Scientist: The target is a sensory transduction regulator from Bilophila, or possibly one domain of it: MDFIKVYERIRERGMEAEWGTLNNGLPQISVRVLGITFFVVPDHFPGYEKAESDFICLRTFMPMETVNVRHKAFLDAAFNKIASNIRMVKIYSVENDGILYAFFEVQVLSTPEDFAQRLSPYANECVRAIREVAAFVNSHPSLAES

The binder starts as this nanobody: QWQLVESGGGLVQAGGSLRLSCTASGFTFSEYANGWYRQTAGNEREWVAFIYPLDITHYADSVKGRFTISRDNAKNTVYLQMNSLKPEDTAVYYCATIRLKGRGAEKYWGQGTPVTVSS

Backbone model:
Amino acid sequence: MDFIKVYERIRERGMEAEWGTLNNGLPQISVRVLGITFFVVPDHFPGYEKAESDFICLRTFMPMETVNVRHKAFLDAAFNKIASNIRMVKIYSVENDGILYAFFEVQVLSTPEDFAQRLSPYANECVRAIREVAAFVNSHPSLAES
Amino acid sequence: QWQLVESGGGLVQAGGSLRLSCTASGFTFSEYANGWYRQTAGNEREWVAFIYPLDITHYADSVKGRFTISRDNAKNTVYLQMNSLKPEDTAVYYCATIRLKGRGAEKYWGQGTPVTVSS
């Protein structure tokens, strides 16, 4: 996947984007869409040679500051239920330094041109998932309890 | 470099109102979770209200319906409107933000602003 071309196509469509790199030197493009920063990164999924992979990941996350980490399993079960009713978006939690993060990912096999064209629809599905997760957490104040 | 400055605390009678402000310098709010904690003597800090991307808000049960968090992106400022104050709301109020740089989370605290609600 030619991420330089992905970056160029995103910018040609008038989106605010910045080029960056992951810690391992792989590309990370940040894009502002719908008032949220999304990250466009290579997929690490096996299935193609790394140099020939056509997989692209659109990712964002929400720090779950109001959820105590002891409730991770309950939160993950809720994420599974929410994701079953949302198109295309994987939802999962990651714990880092005692804080849970909800991750929202769209992973697609695409060309640079097609991905840039569909970036906003992909981001909209992530926004839908974000709103459902936020509504769930807001309706379950016991998730803040130690 | 990165700094949060709280203001608006003080002494108020029960049933009164205060508006707390938190202004960020060196970074832009709106991207991540921003909010308010409070701390009473001898206790740990507890969250009060948070505003997330898309202006999604969460409140602790003890303040729902009385407190309102909001954001002014042009002023890079987050507000906490506190109405119908009770003596139990007496605490030092801290602004907090979480910044992500693709490697992990950095949690930043303000210096705190004291709020005293007298009966």

Where does it sit?

Colleague: Numbering each chain sequentially, the binder's CDR1 loop meets target Arg32 and Thr37. CDR2 covers target Ile36, Met62 and a helix bearing Ala134, Val137 and Asn138, while CDR3 lies against target Phe61, Pro63 and Tyr101. These structures, and every change in binding, are computed rather than measured.

Scientist: What does the swap p.Arg103Leu in CDR3 do?

Colleague: Predicted binding is essentially unchanged, so the start remains the running best. Binder Arg103 has no stable partner, and leucine only grazes target Arg59 and Phe103. Binder Glu31 also loses its salt bridge to target Arg32, at no evident cost.

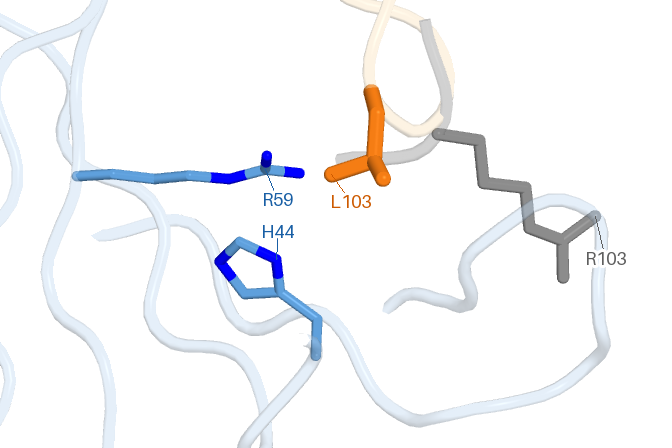
The swap p.Arg103Leu near target His44 and Arg59, with the old binder overlaid on the new pose, the old side chain gray, the new orange and target residues blue. The close-ups each come from a single predicted structure, whose polar contacts are dashed; the text counts only contacts that most of the models share.

Scientist: How about p.Tyr52Val with p.Leu54Trp in CDR2?

Colleague: That is a poorer predicted binder. Originally, binder Tyr52 rests on target Met62, and binder Leu54 on target Ile36, Val127 and Arg131. The variant cannot be placed reliably, so lost packing from valine or crowding by tryptophan are only guesses.

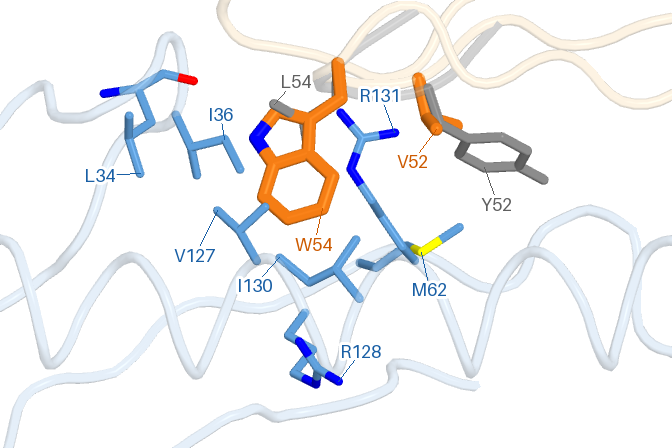
The swaps p.Tyr52Val and p.Leu54Trp, overlaid on the earlier pose near target Ile36, Met62 and Arg131.

Scientist: And p.Glu31Lys in CDR1?

Colleague: It is predicted to diminish binding. Binder Glu31 forms a salt bridge with target Arg32 and a hydrogen bond with target Thr37. Lysine reverses the charge and might repel that arginine, though its position is too uncertain to tell.

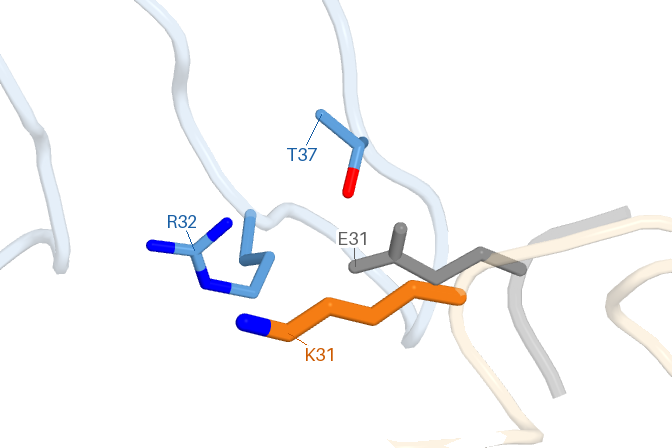
The swap p.Glu31Lys beside target Arg32 and Thr37.

Scientist: What comes of p.Tyr52His plus p.Leu54Asn?

Colleague: Predicted binding is reduced, and no dependable pose emerges. These more polar side chains probably suit the greasy surface of target Met62, Ile36 and Val127 less well than tyrosine and leucine, but their effects cannot be separated.

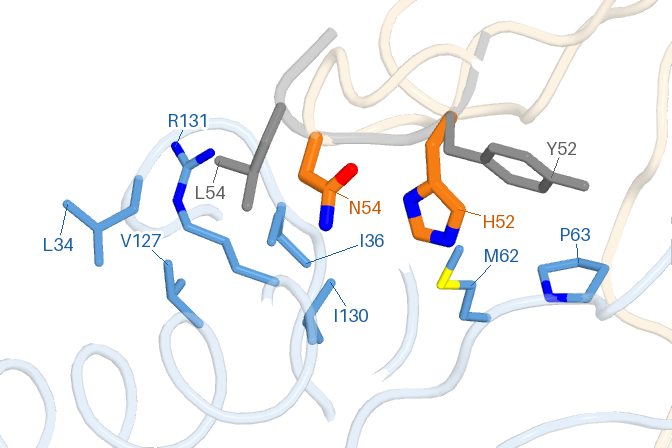
The swaps p.Tyr52His and p.Leu54Asn, overlaid on the earlier pose near target Ile36, Met62 and Val127.

Scientist: This round pairs p.Ser30Phe with p.Glu31Tyr. How does it fare?

Colleague: It is inferior by the score, so the start still stands. Binder Ser30 only brushes target Arg32 and Gly35, while binder Glu31 offers that arginine an opposite charge. Two aromatic rings remove the charge and add bulk, but without a trustworthy pose the cause stays open.

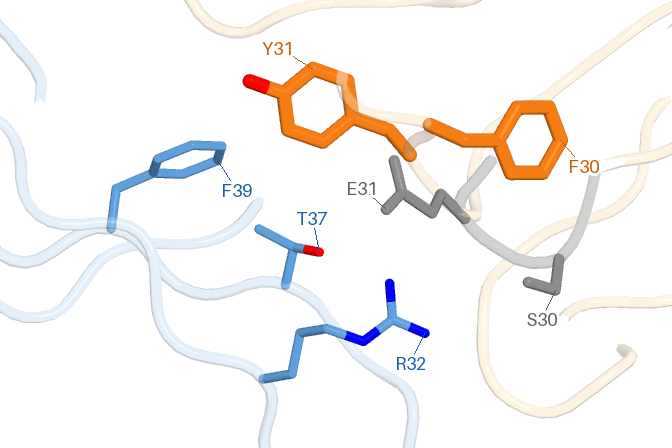
The swaps p.Ser30Phe and p.Glu31Tyr near target Arg32, Thr37 and Phe39.

Scientist: What about p.His58Phe in CDR2?

Colleague: It is a far better predicted binder and becomes the running best. Histidine hydrogen-bonds to the backbone of target Ala134 and touches Val137 and Asn138. Phenylalanine gives up that bond but lies against all three, reaching target Met62 and Thr66 too. The backbone of binder Thr57 also gains a hydrogen bond to target Asn138. This largely nonpolar niche appears to reward a hydrophobic ring over a polar one.

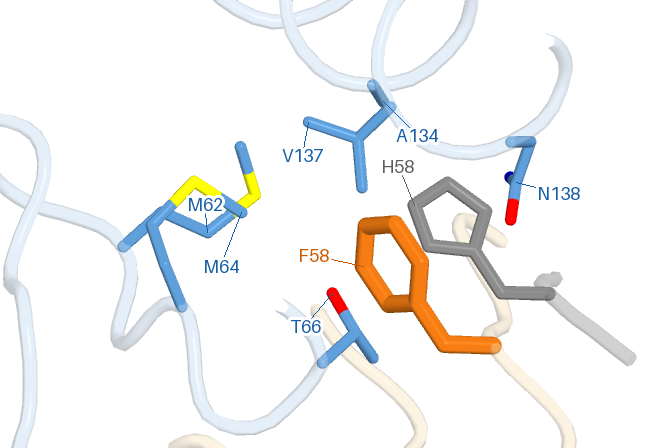
The swap p.His58Phe among target Met62, Thr66, Ala134, Val137 and Asn138.

Scientist: From there, what do p.Pro53Tyr and p.Phe58Tyr do?

Colleague: Together they reduce predicted binding. Binder Tyr53 keeps proline's contact with target Ile36 and adds Met62 and Ile130, whereas binder Tyr58 loses target Met62. The extra hydroxyl at 58 may sit poorly in the niche, though either swap could be responsible.

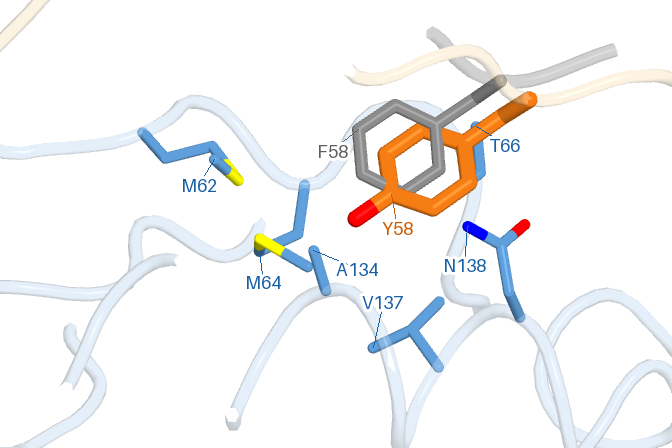
The swap p.Phe58Tyr among target Met62, Thr66, Ala134 and Val137.

Scientist: And p.Arg103Tyr?

Colleague: The design is about level by the score and is not kept. Binder Arg103 now lies near the similarly charged target Arg59. Tyrosine removes that pairing and leans on target Leu22 and Arg59, yet the new contacts bring no clear benefit.

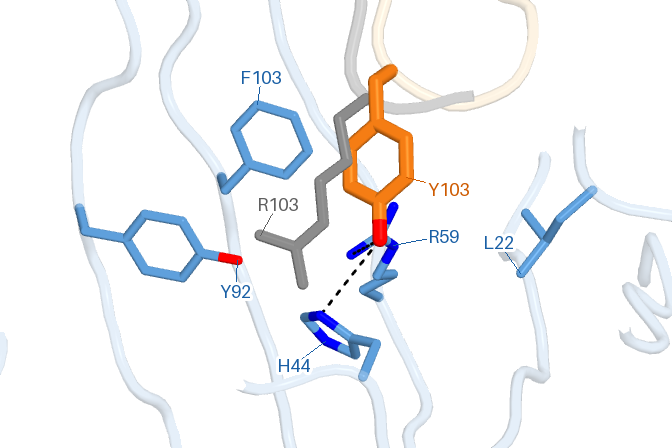
The swap p.Arg103Tyr near target Leu22, Arg59 and Phe103.

Scientist: How does p.Thr57Ile with p.Phe58His compare?

Colleague: Predicted binding is sharply reduced. Binder Ile57 just skims target Asn138, without threonine's backbone hydrogen bond. Binder His58 bonds to that asparagine and touches target Thr66 and Val137, but loses Met62 and Ala134. The earlier single swap suggests that losing phenylalanine explains much of the drop, although isoleucine may contribute.

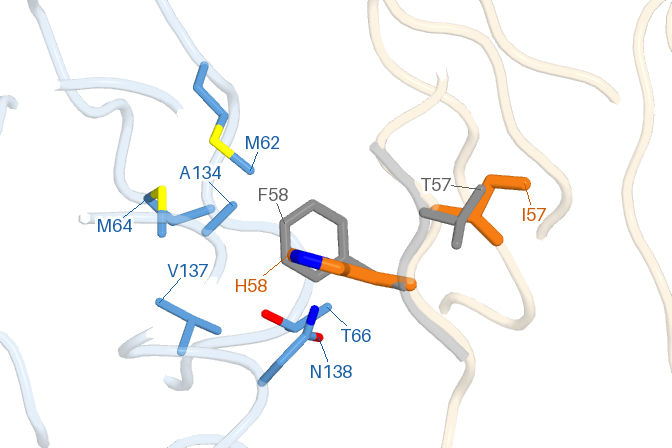
The swaps p.Thr57Ile and p.Phe58His near target Met62, Ala134 and Asn138.

Scientist: What happens with p.Pro53Leu in CDR2 and p.Gly104Tyr in CDR3?

Colleague: Predicted binding hardly moves, and the running best stays. Leucine meets target Ile36 as proline does. Binder Gly104 lightly touches target Asn96, while tyrosine finds no lasting partner. Changes elsewhere may cancel out: binder Leu100 gains a backbone hydrogen bond to target Gln28, and binder Thr57 loses its own to target Asn138.

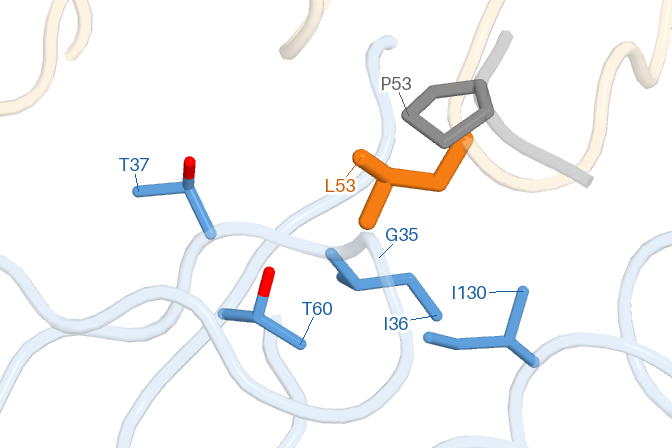
The swap p.Pro53Leu near target Gly35, Ile36 and Ile130.

Scientist: And the round with p.Tyr52His and p.Pro53Lys?

Colleague: It gives a poorer predicted binder. Histidine keeps tyrosine's contacts with target Met62 and Pro63 but loses the hydrogen bond to the latter's backbone. Lysine still meets target Ile36 and adds hydrogen bonds to target Thr60 and the Phe61 backbone. A smaller ring, or a charge in greasy surroundings, may outweigh those gains.

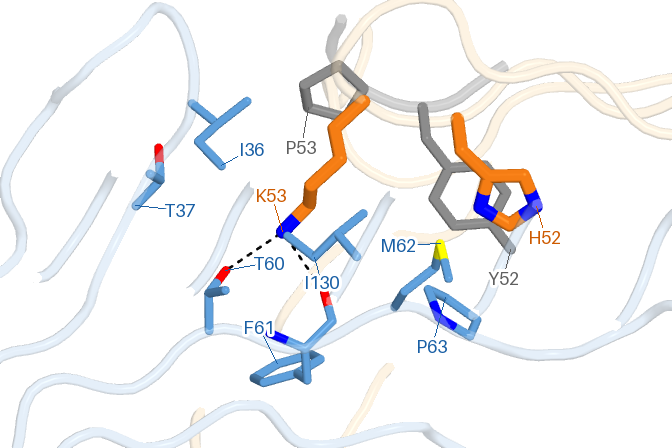
The swaps p.Tyr52His and p.Pro53Lys near target Ile36, Thr60, Phe61, Met62 and Pro63.

Scientist: What of p.Lys101Gln with p.Ala105Pro, both in CDR3?

Colleague: The pair is predicted to boost binding and joins Phe58 in the running best. Binder Lys101 has no settled contact, while glutamine brushes target Leu22 and Asn23. At binder position 105, alanine touches target Phe61 and Tyr101; proline rests on target Tyr101 and Phe103, with a backbone hydrogen bond to target Asn96. Proline may stiffen the loop against these rings. However, the pose also shifts, bringing binder Phe29 against target Glu16, Ala17 and Glu18, and neither swap can take sole credit.

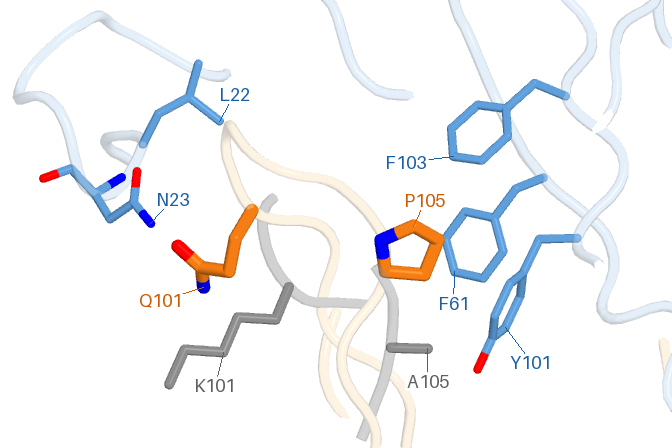
The swaps p.Lys101Gln and p.Ala105Pro near target Leu22, Asn23, Tyr101 and Phe103.

Scientist: How do p.Glu31Val and p.Gly104Ser fare?

Colleague: Predicted binding is improved, and both carry forward. In the shifted pose, binder Glu31 has no consistent partner, so there is no salt bridge to lose. Valine nestles against target Arg32, Gly35 and Ile36, and its backbone hydrogen-bonds to target Thr37, while binder Phe29 gives up its recent contacts. Neither glycine nor serine at binder position 104 holds the target. Valine, which favors an extended backbone, looks the likelier contributor, but serine could affect loop shape.

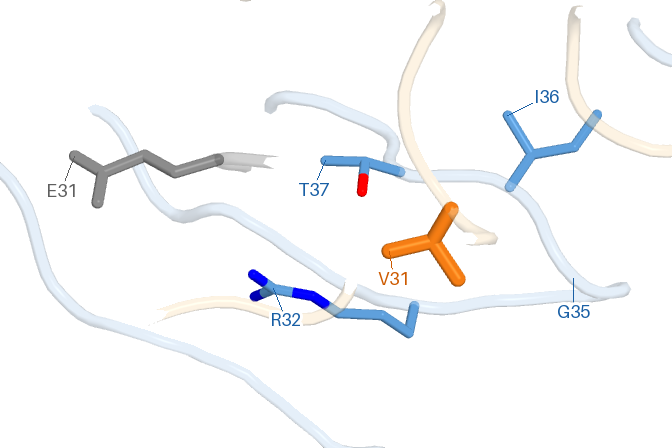
The swap p.Glu31Val near target Arg32, Gly35, Ile36 and Thr37, with the old binder overlaid on the new pose.

Scientist: What about p.Gly102Ser with p.Arg103Tyr?

Colleague: That variant is inferior by the score. The backbone of binder Gly102 hydrogen-bonds to target Gln28 and Arg59, whereas serine merely grazes target Leu22 and Asn23. Binder Arg103, though still near target Arg59, now has a salt bridge to target Glu105 and a hydrogen bond to target Tyr92. Tyrosine lacks both, resting on target Leu22, His44 and Arg59, and binder Val31 loses packing too. The same tyrosine is neutral in the earlier round, so the cost may come from serine or from arginine's new role.

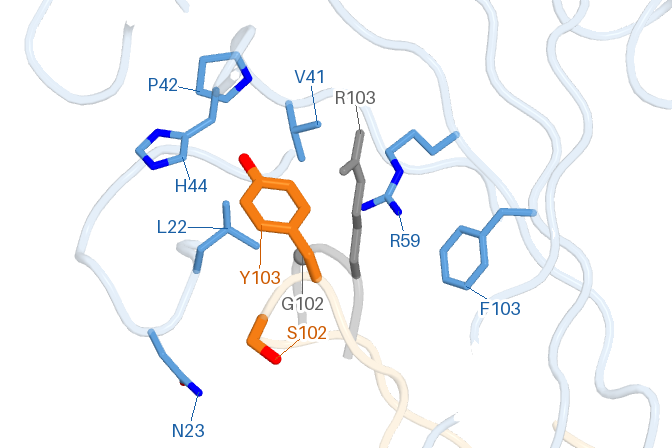
The swaps p.Gly102Ser and p.Arg103Tyr near target Leu22, Asn23, His44 and Arg59.

Scientist: And p.Tyr32Ser in CDR1 with p.Leu54Asn in CDR2?

Colleague: They are predicted to diminish binding. Serine still touches target Thr37 but lacks tyrosine's hydrogen bond to target Arg32. Leucine's packing against target Ile36 and Arg131 gives way to faint contact with Leu34 and Arg131, and binder Val31 loosens again. Both rounds with Asn54 fall behind, hinting that this position prefers a hydrophobic residue, though neither isolates it.

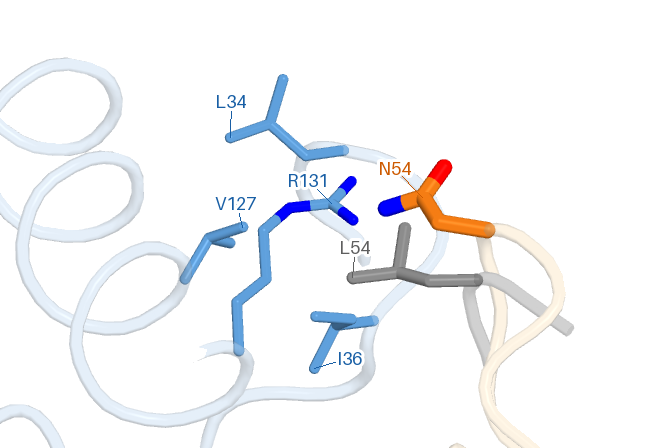
The swap p.Leu54Asn near target Leu34, Ile36, Val127 and Arg131.

Scientist: What do p.Tyr52Trp and p.Leu100Asn do?

Colleague: They make a far poorer predicted binder. Tryptophan preserves much of tyrosine's role, touching target Met62 and Ile130 and bonding to the target Phe61 backbone. Binder Leu100 sits among target Phe39, Arg59, Phe61 and Phe103. Asparagine adds a hydrogen bond to target Gln28 but loses Arg59 and Phe103, and binder Gly102 loses its bond to that glutamine. A polar amide in this aromatic cluster is the likelier problem, though tryptophan's bulk may matter.

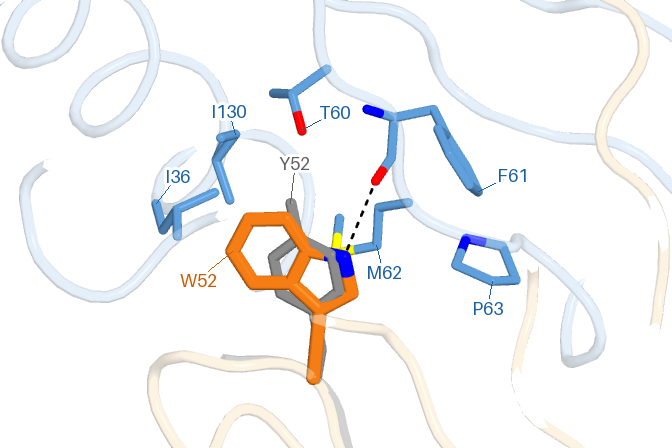
The swap p.Tyr52Trp near target Ile36, Phe61, Met62 and Ile130.

Scientist: Which design is best overall?

Colleague: The one carrying p.Glu31Val, p.His58Phe, p.Lys101Gln, p.Gly104Ser and p.Ala105Pro. It is far superior to the start by the score, with a confidently modelled interface. Its sequence is: QWQLVESGGGLVQAGGSLRLSCTASGFTFSVYANGWYRQTAGNEREWVAFIYPLDITFYADSVKGRFTISRDNAKNTVYLQMNSLKPEDTAVYYCATIRLQGRSPEKYWGQGTPVTVSS

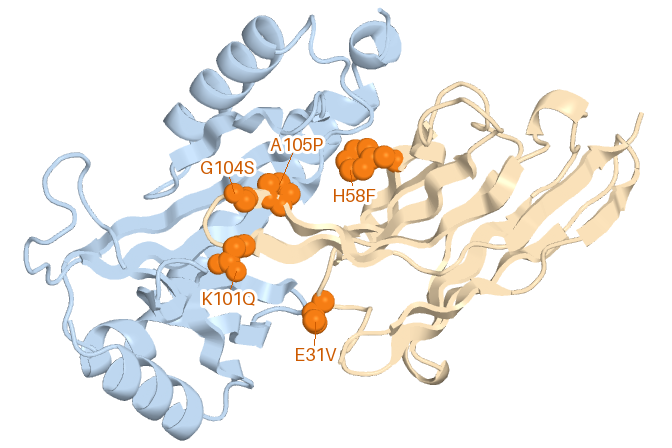
The whole final complex, with the target pale blue, the binder pale orange and side chains that differ from the start as orange spheres.

Scientist: So what does this target want from a binder?

Colleague: Most clearly, the predictions favor phenylalanine at binder position 58, between target Met62 and the helix bearing Ala134 and Val137. Paired swaps give more tentative support to three other binder anchors: aromatic Tyr52 with its bond to the target backbone, hydrophobic Leu54 beside target Ile36, and Leu100 among the target's phenylalanines.

In the final pose, they also favor compact Val31 and hydrogen-bonding Tyr32 in CDR1. In CDR3 they favor Gln101 together with Pro105, plus Gly102 for backbone bonds and Arg103 for its salt bridge.

They argue against histidine at binder position 58, lysine at 31 in the starting pose, and combinations that shrink 52 or put asparagine at 54 or 100. At these anchors, an added hydrogen bond does not appear to repay lost nonpolar packing.